Engineer: The target is a bacterial chondroitin polymerase, possibly a single domain of it, and the binder is a 122-residue nanobody.

Target sequence: MSIDVSVVIPMYNSEDTIVRALQSVVQQTYQGNVEIIVVNDGSQDNSENEVIAFKQAYPQVDLKLISQPNGGVSKARNTGLRNASGMVIALLDSDDEWLANKLEWQLPYLRSDIDFVTCLRNNDRIGFPYKLIDDKFASVTLRKLMIKVVGQTSTAVFKRSILERIGLFDENQKYSEDANYWMKASRVANMVILNKKLVITGGGKPSVGFSGLSSNIAGMEQGVQKNIKEMYTLRYINIFEYFFFRMFSRLKYVVRKLKYK

Starting nanobody: EVQLVESGGGLVQPGRSLTLSCAASGFTVSNSVMGWYRQAPGKQRELVALIGEEGTYYADSVKGRFTISRDNAKNSIYLQMNSLRPEDTALYYCAKINPALRLLSASGVEYWGQGTQVTVSS

Backbone model:
Amino acid sequence: MSIDVSVVIPMYNSEDTIVRALQSVVQQTYQGNVEIIVVNDGSQDNSENEVIAFKQAYPQVDLKLISQPNGGVSKARNTGLRNASGMVIALLDSDDEWLANKLEWQLPYLRSDIDFVTCLRNNDRIGFPYKLIDDKFASVTLRKLMIKVVGQTSTAVFKRSILERIGLFDENQKYSEDANYWMKASRVANMVILNKKLVITGGGKPSVGFSGLSSNIAGMEQGVQKNIKEMYTLRYINIFEYFFFRMFSRLKYVVRKLKYK
Amino acid sequence: EVQLVESGGGLVQPGRSLTLSCAASGFTVSNSVMGWYRQAPGKQRELVALIGEEGTYYADSVKGRFTISRDNAKNSIYLQMNSLRPEDTALYYCAKINPALRLLSASGVEYWGQGTQVTVSS
Repeated sequence: MSIDVSVVIPMYNSEDTIVRALQSVVQQTYQGNVEIIVVNDGSQDNSENEVIAFKQAYPQVDLKLISQPNGGVSKARNTGLRNASGMVIALLDSDDEWLANKLEWQLPYLRSDIDFVTCLRNNDRIGFPYKLIDDKFASVTLRKLMIKVVGQTSTAVFKRSILERIGLFDENQKYSEDANYWMKASRVANMVILNKKLVITGGGKPSVGFSGLSSNIAGMEQGVQKNIKEMYTLRYINIFEYFFFRMFSRLKYVVRKLKYK
Repeated sequence: EVQLVESGGGLVQPGRSLTLSCAASGFTVSNSVMGWYRQAPGKQRELVALIGEEGTYYADSVKGRFTISRDNAKNSIYLQMNSLRPEDTALYYCAKINPALRLLSASGVEYWGQGTQVTVSS
């Protein structure tokens, strides 16, 4: 039996949210063959037991639970990606939730020359530098990502074949690791963001995923600068673009730092 | 309008069996995640067993001894308790679990029954 979609869910200390995430996959209107791969990254709460109970209560759901010592979200995602057998990969964080029609809306785009599909979450809107085509979607390119990152992780659905060209997530990058991956993917894949809300992320609540790193402004800037340097080293941007994006990011960092003084 | 009515509790000797029943009204048990919880004196409510649409889960302390089942025609669930031990003494509650919340914590329960007492004593 072939698998159409592999849903990769990295999990760390998510006892309050993991069942909601799993239910949002089970309740999809999409009728194809879906496997769910939950990677337990050394949780210390009841997360693992909640997944075990879910698997036993829903035995017809194709759910694999893989446990590993705590290694961080990128390492957990990569474990899931290595174990995925679906033609398509869908990412879902353990504290997020898909709307019921998400896969139904996104998967038809992958039957064309589009390789990587994201969407909106919560109250996000598509704006500069992205330009909508027929009010339906916008192309996501490297330079646009370097101005403004779009495509929250739980929105991403892409052809598994992309992994052969870009590899896995950088396990040594603590901040901005998703943007790193998106930037690399944009060079080898046709990426779009749909003008459709299909994901609910943790709301206004503090992040409870693999880290609460969103409040660390200096760490985020370090990750952004690393990404810019890497795109230059890979020759995806020229020397003038390199200096421009480094300055642009540094100015944004200074402004943000002054707001939090 | 949702009601859960437990019955079948009582005093039993260690090693004996009891069957608890829970009659549900106001919703269909076949489309629901249902469970049995228990609360021993001085302790918090804990999950004993749950039954989803197609599968079951048991706490380690009762696995192999207790069986949860469902009769869709009677809109009821049951807990068959075999090889009872004094530590099984508790107030047992039938529950309708919200499947979008935690499965193992009492905080995930939408509706509770009134409870039925099981006492295992020599």

Where on the target does the nanobody sit?

Analyst: On a largely helical surface that includes target V19, R20 and Q23 and much of the stretch from N49 to A57, with neighbouring loops supplying E15, D16 and Y58 to Q60. Residues are numbered sequentially along each chain, with no antibody scheme. All structures and binding outcomes here are computed rather than measured.

Engineer: The starting nanobody is our baseline. Does L to D at position 104 weaken or strengthen its association with the target?

Analyst: It weakens the predicted association greatly. L104, in the binder's CDR3 loop, rests against target N49, E50 and A53, and its backbone hydrogen-bonds to E50. With aspartate, the candidate has no reliable placement on the target. A likely reason is that it gives up nonpolar surface and brings a negative charge close to E50.

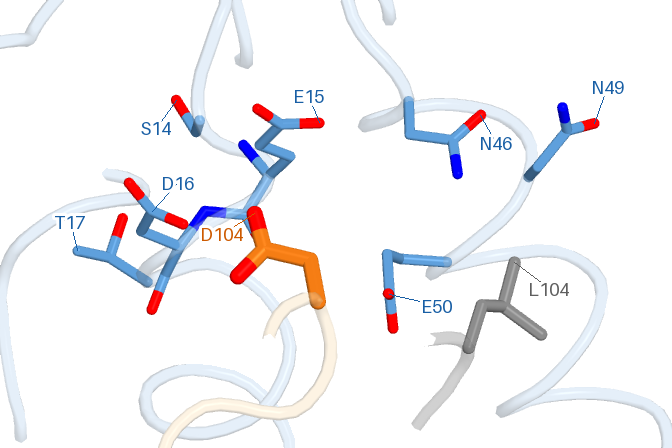
L to D at position 104, overlaid on the baseline pose near target N46, N49 and E50, with the old side chain gray, the new one orange and target residues blue. Only one of the repeated predictions is pictured each time, with dashes for its possible hydrogen bonds; the text goes by what most predictions agree on, which may be fewer bonds.

Engineer: Explain what R to D at position 102 does to binding.

Analyst: It severely impairs predicted binding. R102, also in CDR3, forms salt bridges with an acidic cluster on the target, made of E15, D16 and E50. Aspartate is shorter and oppositely charged, so attraction probably turns to repulsion, and no dependable bound structure emerges.

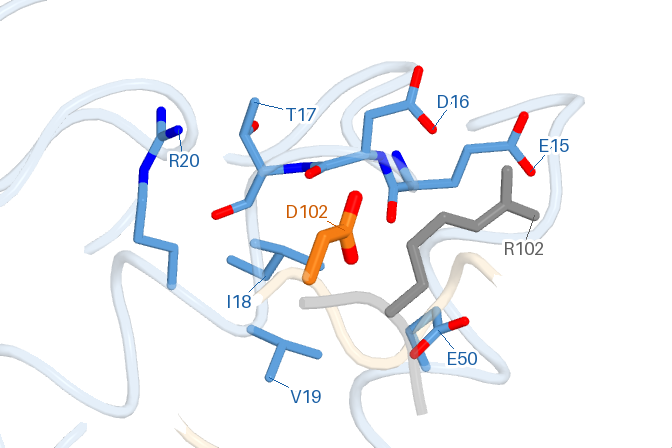
R to D at position 102, overlaid on the baseline pose near target E15, D16 and E50.

Engineer: Does L to I at position 103 undermine what the baseline already does well?

Analyst: Yes, the predictions say it undermines it badly. L103 of CDR3 nestles against the target's hydrophobic V19, A53 and F54, while its backbone hydrogen-bonds to E50. Isoleucine is the same size, yet leaves the binding geometry uncertain. It branches nearer the backbone, which suggests that shape matters here as well as hydrophobicity.

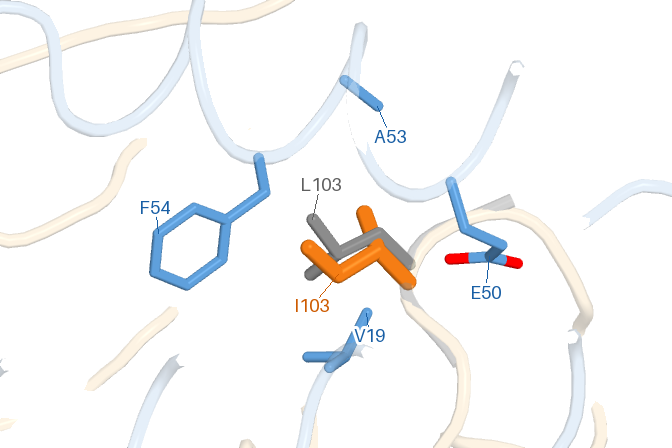
L to I at position 103, with target V19, E50, A53 and F54.

Engineer: What would you expect from G to A at position 52?

Analyst: Expect stronger binding, probably. G52, in the binder's CDR2, only grazes target A57, whereas alanine sits against both A57 and Y58. The added methyl group plausibly fills a small gap and may steady the loop. This candidate becomes the baseline.

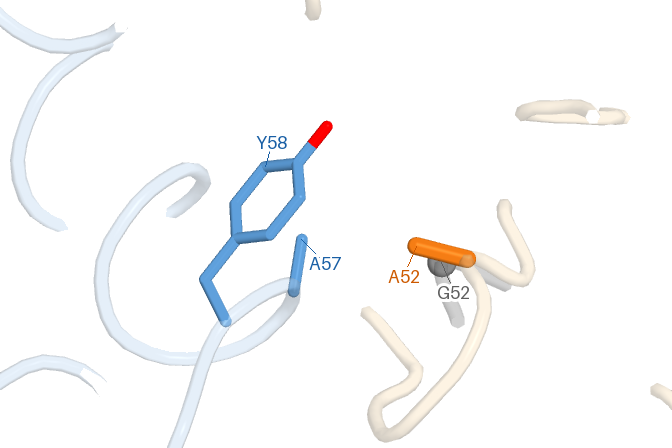
G to A at position 52, with target A57 and Y58.

Engineer: How would L to R at position 103 change the interaction?

Analyst: It would weaken the modelled interaction sharply. Leucine covers target V19, A53 and F54, but the arginine candidate finds no convincing pose. Burying a long, charged side chain on that nonpolar patch is probably too costly, even with acidic residues nearby.

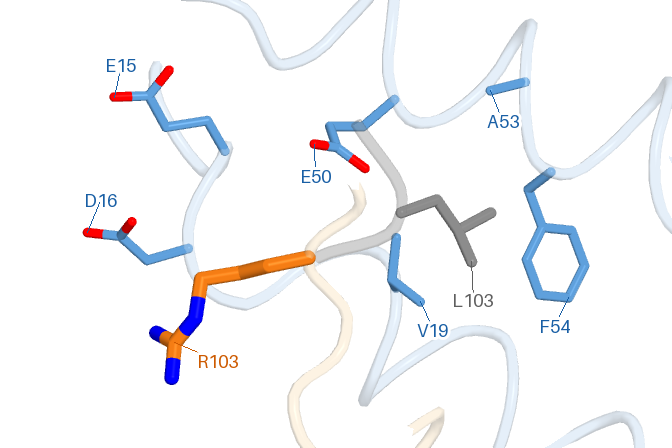
L to R at position 103, overlaid on the baseline pose near target V19, E50, A53 and F54.

Engineer: Does Y to L at position 57 weaken or strengthen the association?

Analyst: It is predicted to weaken it considerably. The binder's Y57, in CDR2, lies against target A53 and Q56, and leucine touches the same residues. The contacts alone do not explain the loss.

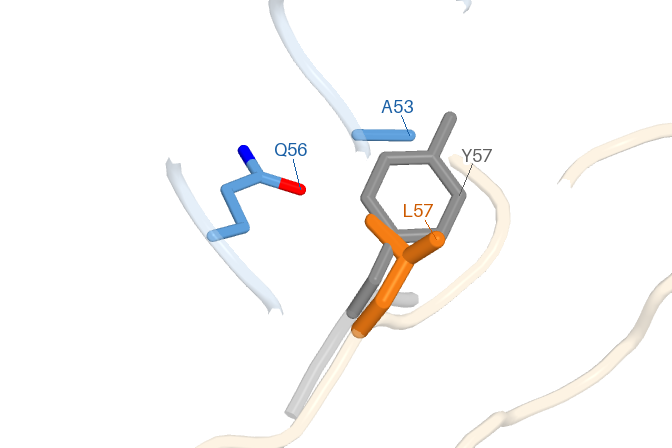
Y to L at position 57, with target A53 and Q56.

Engineer: Explain what Y to V at position 57 does to binding.

Analyst: It leaves predicted binding about unchanged. Valine keeps tyrosine's contacts with target A53 and Q56 and also reaches target A57. An aromatic ring therefore seems not to be essential, but with no clear gain, the baseline keeps tyrosine.

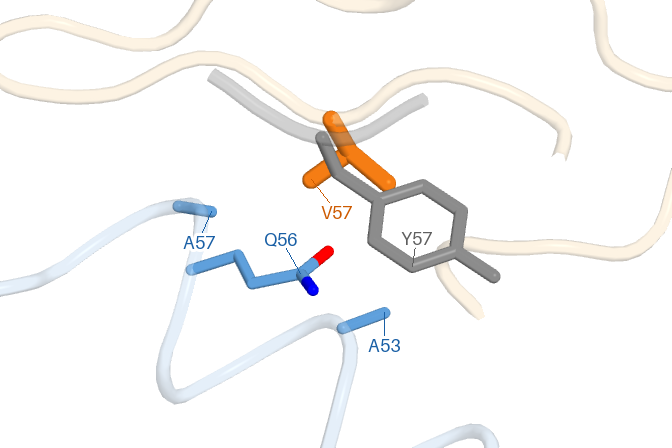
Y to V at position 57, with target A53, Q56 and A57.

Engineer: Does V to F at position 29 undermine what the baseline does well?

Analyst: No, it builds on it, with better predicted binding. This position is in the binder's CDR1, and neither residue makes lasting contact with the target, so the interface offers no explanation. The larger ring might support the nanobody's own loops, though that is conjecture. F29 joins A52 in the baseline.

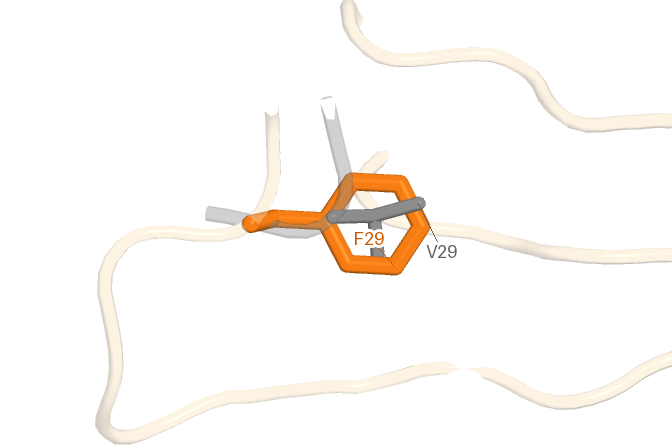
V to F at position 29, with no target residue near enough to show.

Engineer: What would you expect from L to R at position 104?

Analyst: Expect much weaker binding. A positive charge might seem suited to target E50, but leucine's fit against N49, E50 and A53 gives way to an unsettled pose. Since aspartate also fares poorly, the position appears to depend on nonpolar packing that neither charged residue supplies.

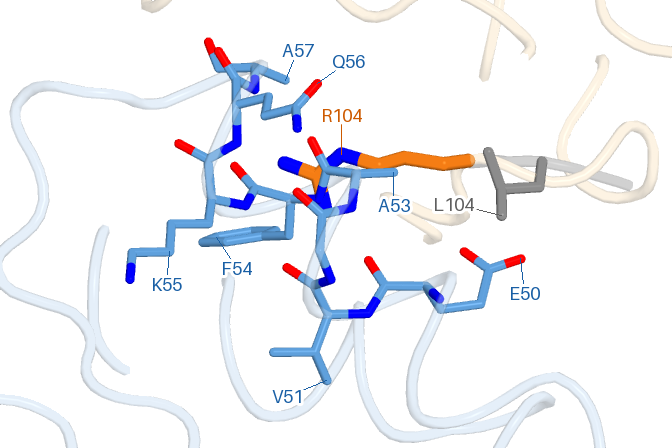
L to R at position 104, overlaid on the baseline pose near target E50, I52 and A53.

Engineer: How would Y to I at position 57 change the interaction?

Analyst: It would weaken the computed interaction markedly. Isoleucine keeps tyrosine's contact with target A53 but trades Q56 for A57. Losing Q56 cannot account for the whole pattern, because leucine retains it and also does badly. Why valine alone matches tyrosine is unclear.

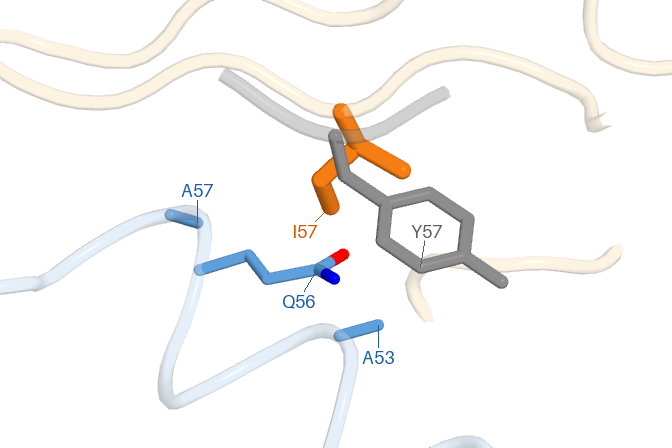
Y to I at position 57, with target A53, Q56 and A57.

Engineer: Does L to W at position 103 weaken or strengthen the association?

Analyst: It weakens it greatly in the predictions. Leucine's seat on target V19, A53 and F54 is replaced by no trustworthy arrangement, perhaps because tryptophan is too bulky. Together with isoleucine and arginine, this points to a patch that is selective about size, shape and polarity.

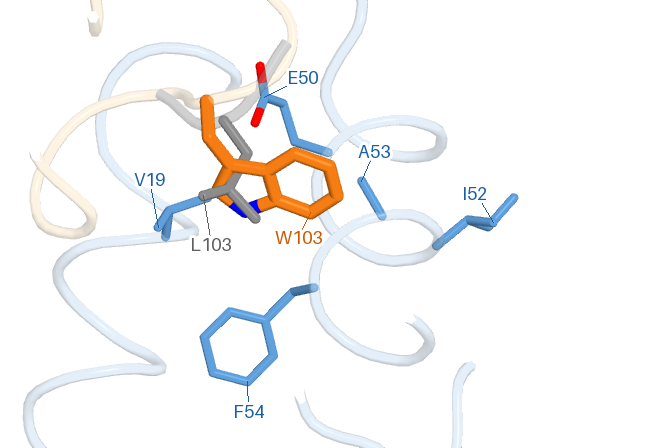
L to W at position 103, overlaid on the baseline pose near target V19, A53 and F54.

Engineer: Explain what R to M at position 102 does to binding.

Analyst: It impairs modelled binding heavily. Methionine is long and flexible like arginine, but cannot form the salt bridges to target E15, D16 and E50, and the candidate's placement becomes doubtful. Simply removing the charged, hydrogen-bonding tip seems enough to do the damage.

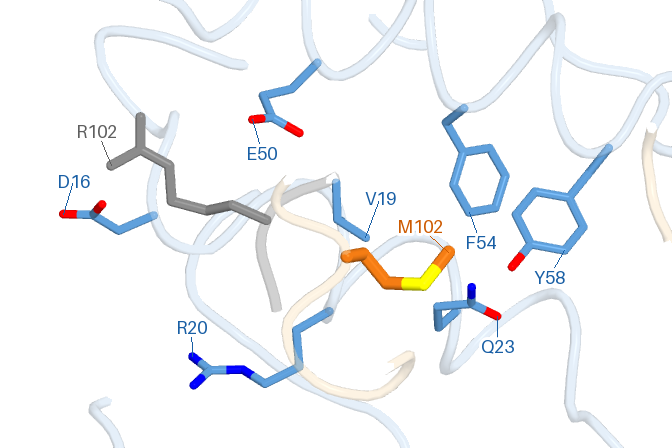
R to M at position 102, overlaid on the baseline pose near target D16, V19 and E50.

Engineer: Does R to E at position 102 undermine what the baseline does well?

Analyst: Yes, predicted binding falls steeply, with no well-defined complex. Glutamate reaches farther than aspartate, but still presents an acid to target E15, D16 and E50, where arginine offers a complementary charge. All three replacements are consistent with a need for that positive charge.

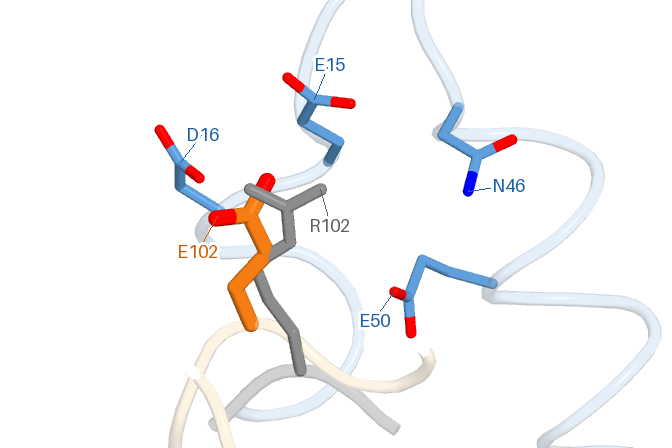
R to E at position 102, overlaid on the baseline pose near target E15, D16, N46 and E50.

Engineer: What would you expect from A to L at position 52?

Analyst: Expect far weaker binding, most likely. Alanine fits against target A57 and Y58, while the leucine candidate cannot be placed with any certainty. Given that alanine also beats glycine, the space probably holds a methyl group and little more.

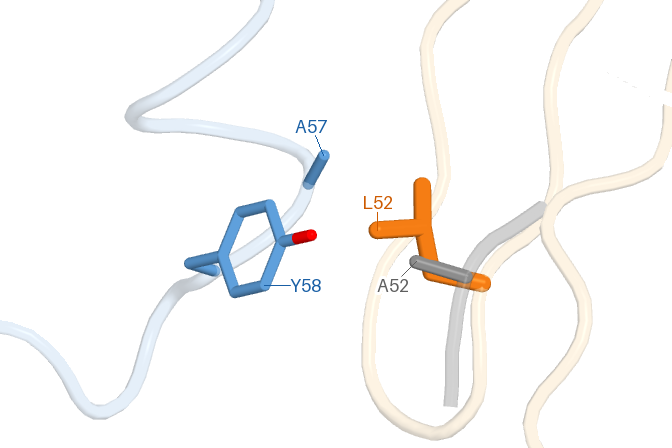
A to L at position 52, with target A57 and Y58.

Engineer: How would G to Q at position 55 change the interaction?

Analyst: It would weaken the predicted interaction substantially. G55, in the binder's CDR2, hydrogen-bonds backbone to backbone with target A57, and with glutamine no clear binding mode remains. Glycine may permit a turn or a close approach that a larger residue obstructs.

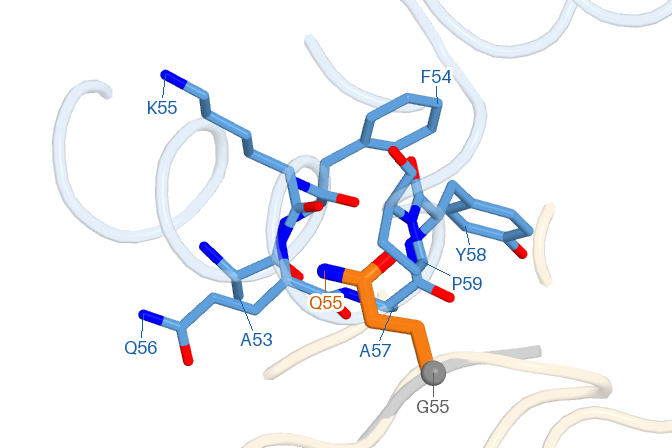
G to Q at position 55, overlaid on the baseline pose near target Q56, A57, Y58 and P59.

Engineer: Does L to G at position 101 weaken or strengthen the association?

Analyst: It strengthens the predicted association greatly. L101 of CDR3 only brushes target V19 and R20, and glycine keeps just a faint touch on V19. The gain appears next door, where binder A100 now lies against target R20 and their backbones form a hydrogen bond. Glycine's flexibility, or the loss of bulk, probably lets the loop settle closer. G101 is carried into the baseline.

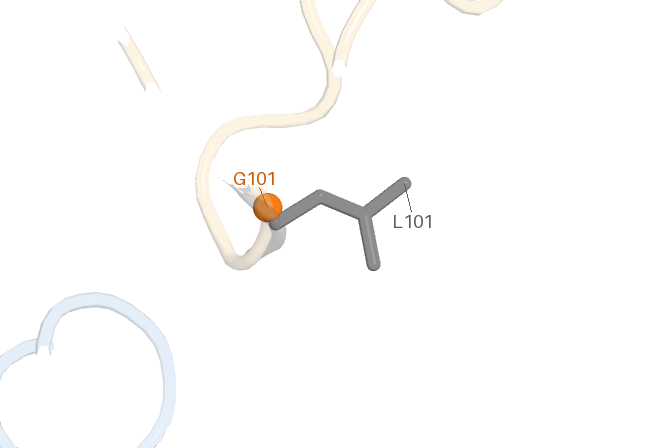
L to G at position 101, with no target residue close enough to be drawn.

Engineer: Explain what A to Q at position 100 does to binding.

Analyst: It leaves computed binding roughly where it is. Glutamine at this CDR3 position preserves the backbone hydrogen bond to target R20. It gives up alanine's packing against R20, but meets target Q23 and hydrogen-bonds to Q27. These changes may offset each other, and the baseline keeps alanine.

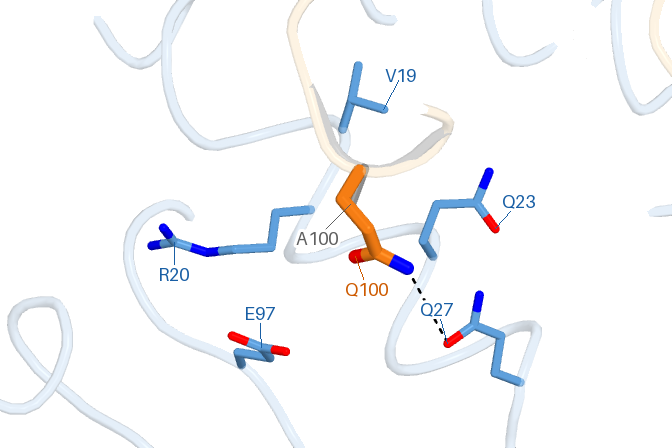
A to Q at position 100, with target R20, Q23 and Q27.

Engineer: Which candidate comes out best overall?

Analyst: The one combining V to F at position 29, G to A at position 52 and L to G at position 101. It is predicted to bind far better than the starting nanobody, and its interface is modelled with confidence.

Its sequence is: EVQLVESGGGLVQPGRSLTLSCAASGFTFSNSVMGWYRQAPGKQRELVALIAEEGTYYADSVKGRFTISRDNAKNSIYLQMNSLRPEDTALYYCAKINPAGRLLSASGVEYWGQGTQVTVSS

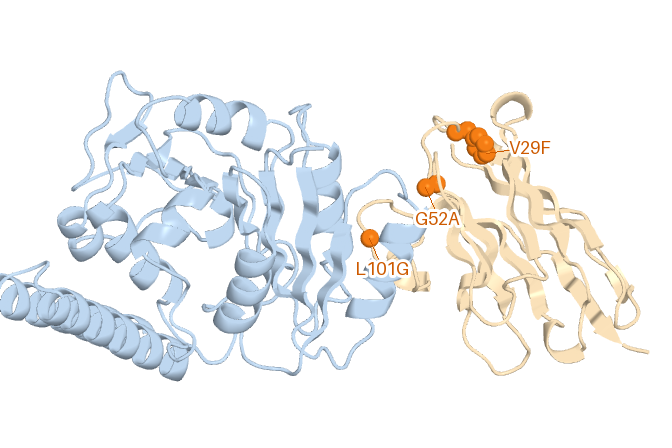
The whole final complex, with the target pale blue, the binder pale orange and side chains that differ from the start as orange spheres.

Engineer: What does this target want from a binder?

Analyst: The predictions favor a CDR3 with R102 facing the target's acidic E15, D16 and E50, L103 on its hydrophobic V19, A53 and F54, and L104 against its N49, E50 and A53. They prefer glycine to leucine at binder position 101, and accept alanine or glutamine at 100, where the backbone bonds to target R20.

In CDR2, they favor a small alanine at 52 against target A57 and Y58, glycine at 55 for the backbone bond, and tyrosine or valine at 57 against target A53 and Q56. Away from the interface, they prefer phenylalanine to valine at binder position 29.

On the binder, they argue against removing or reversing the charge at 102, putting a charge at 103 or 104, and adding bulk at 52 or 55. They also disfavor isoleucine or tryptophan at 103 and leucine or isoleucine at 57, so one hydrophobic side chain should not be assumed to stand in for another.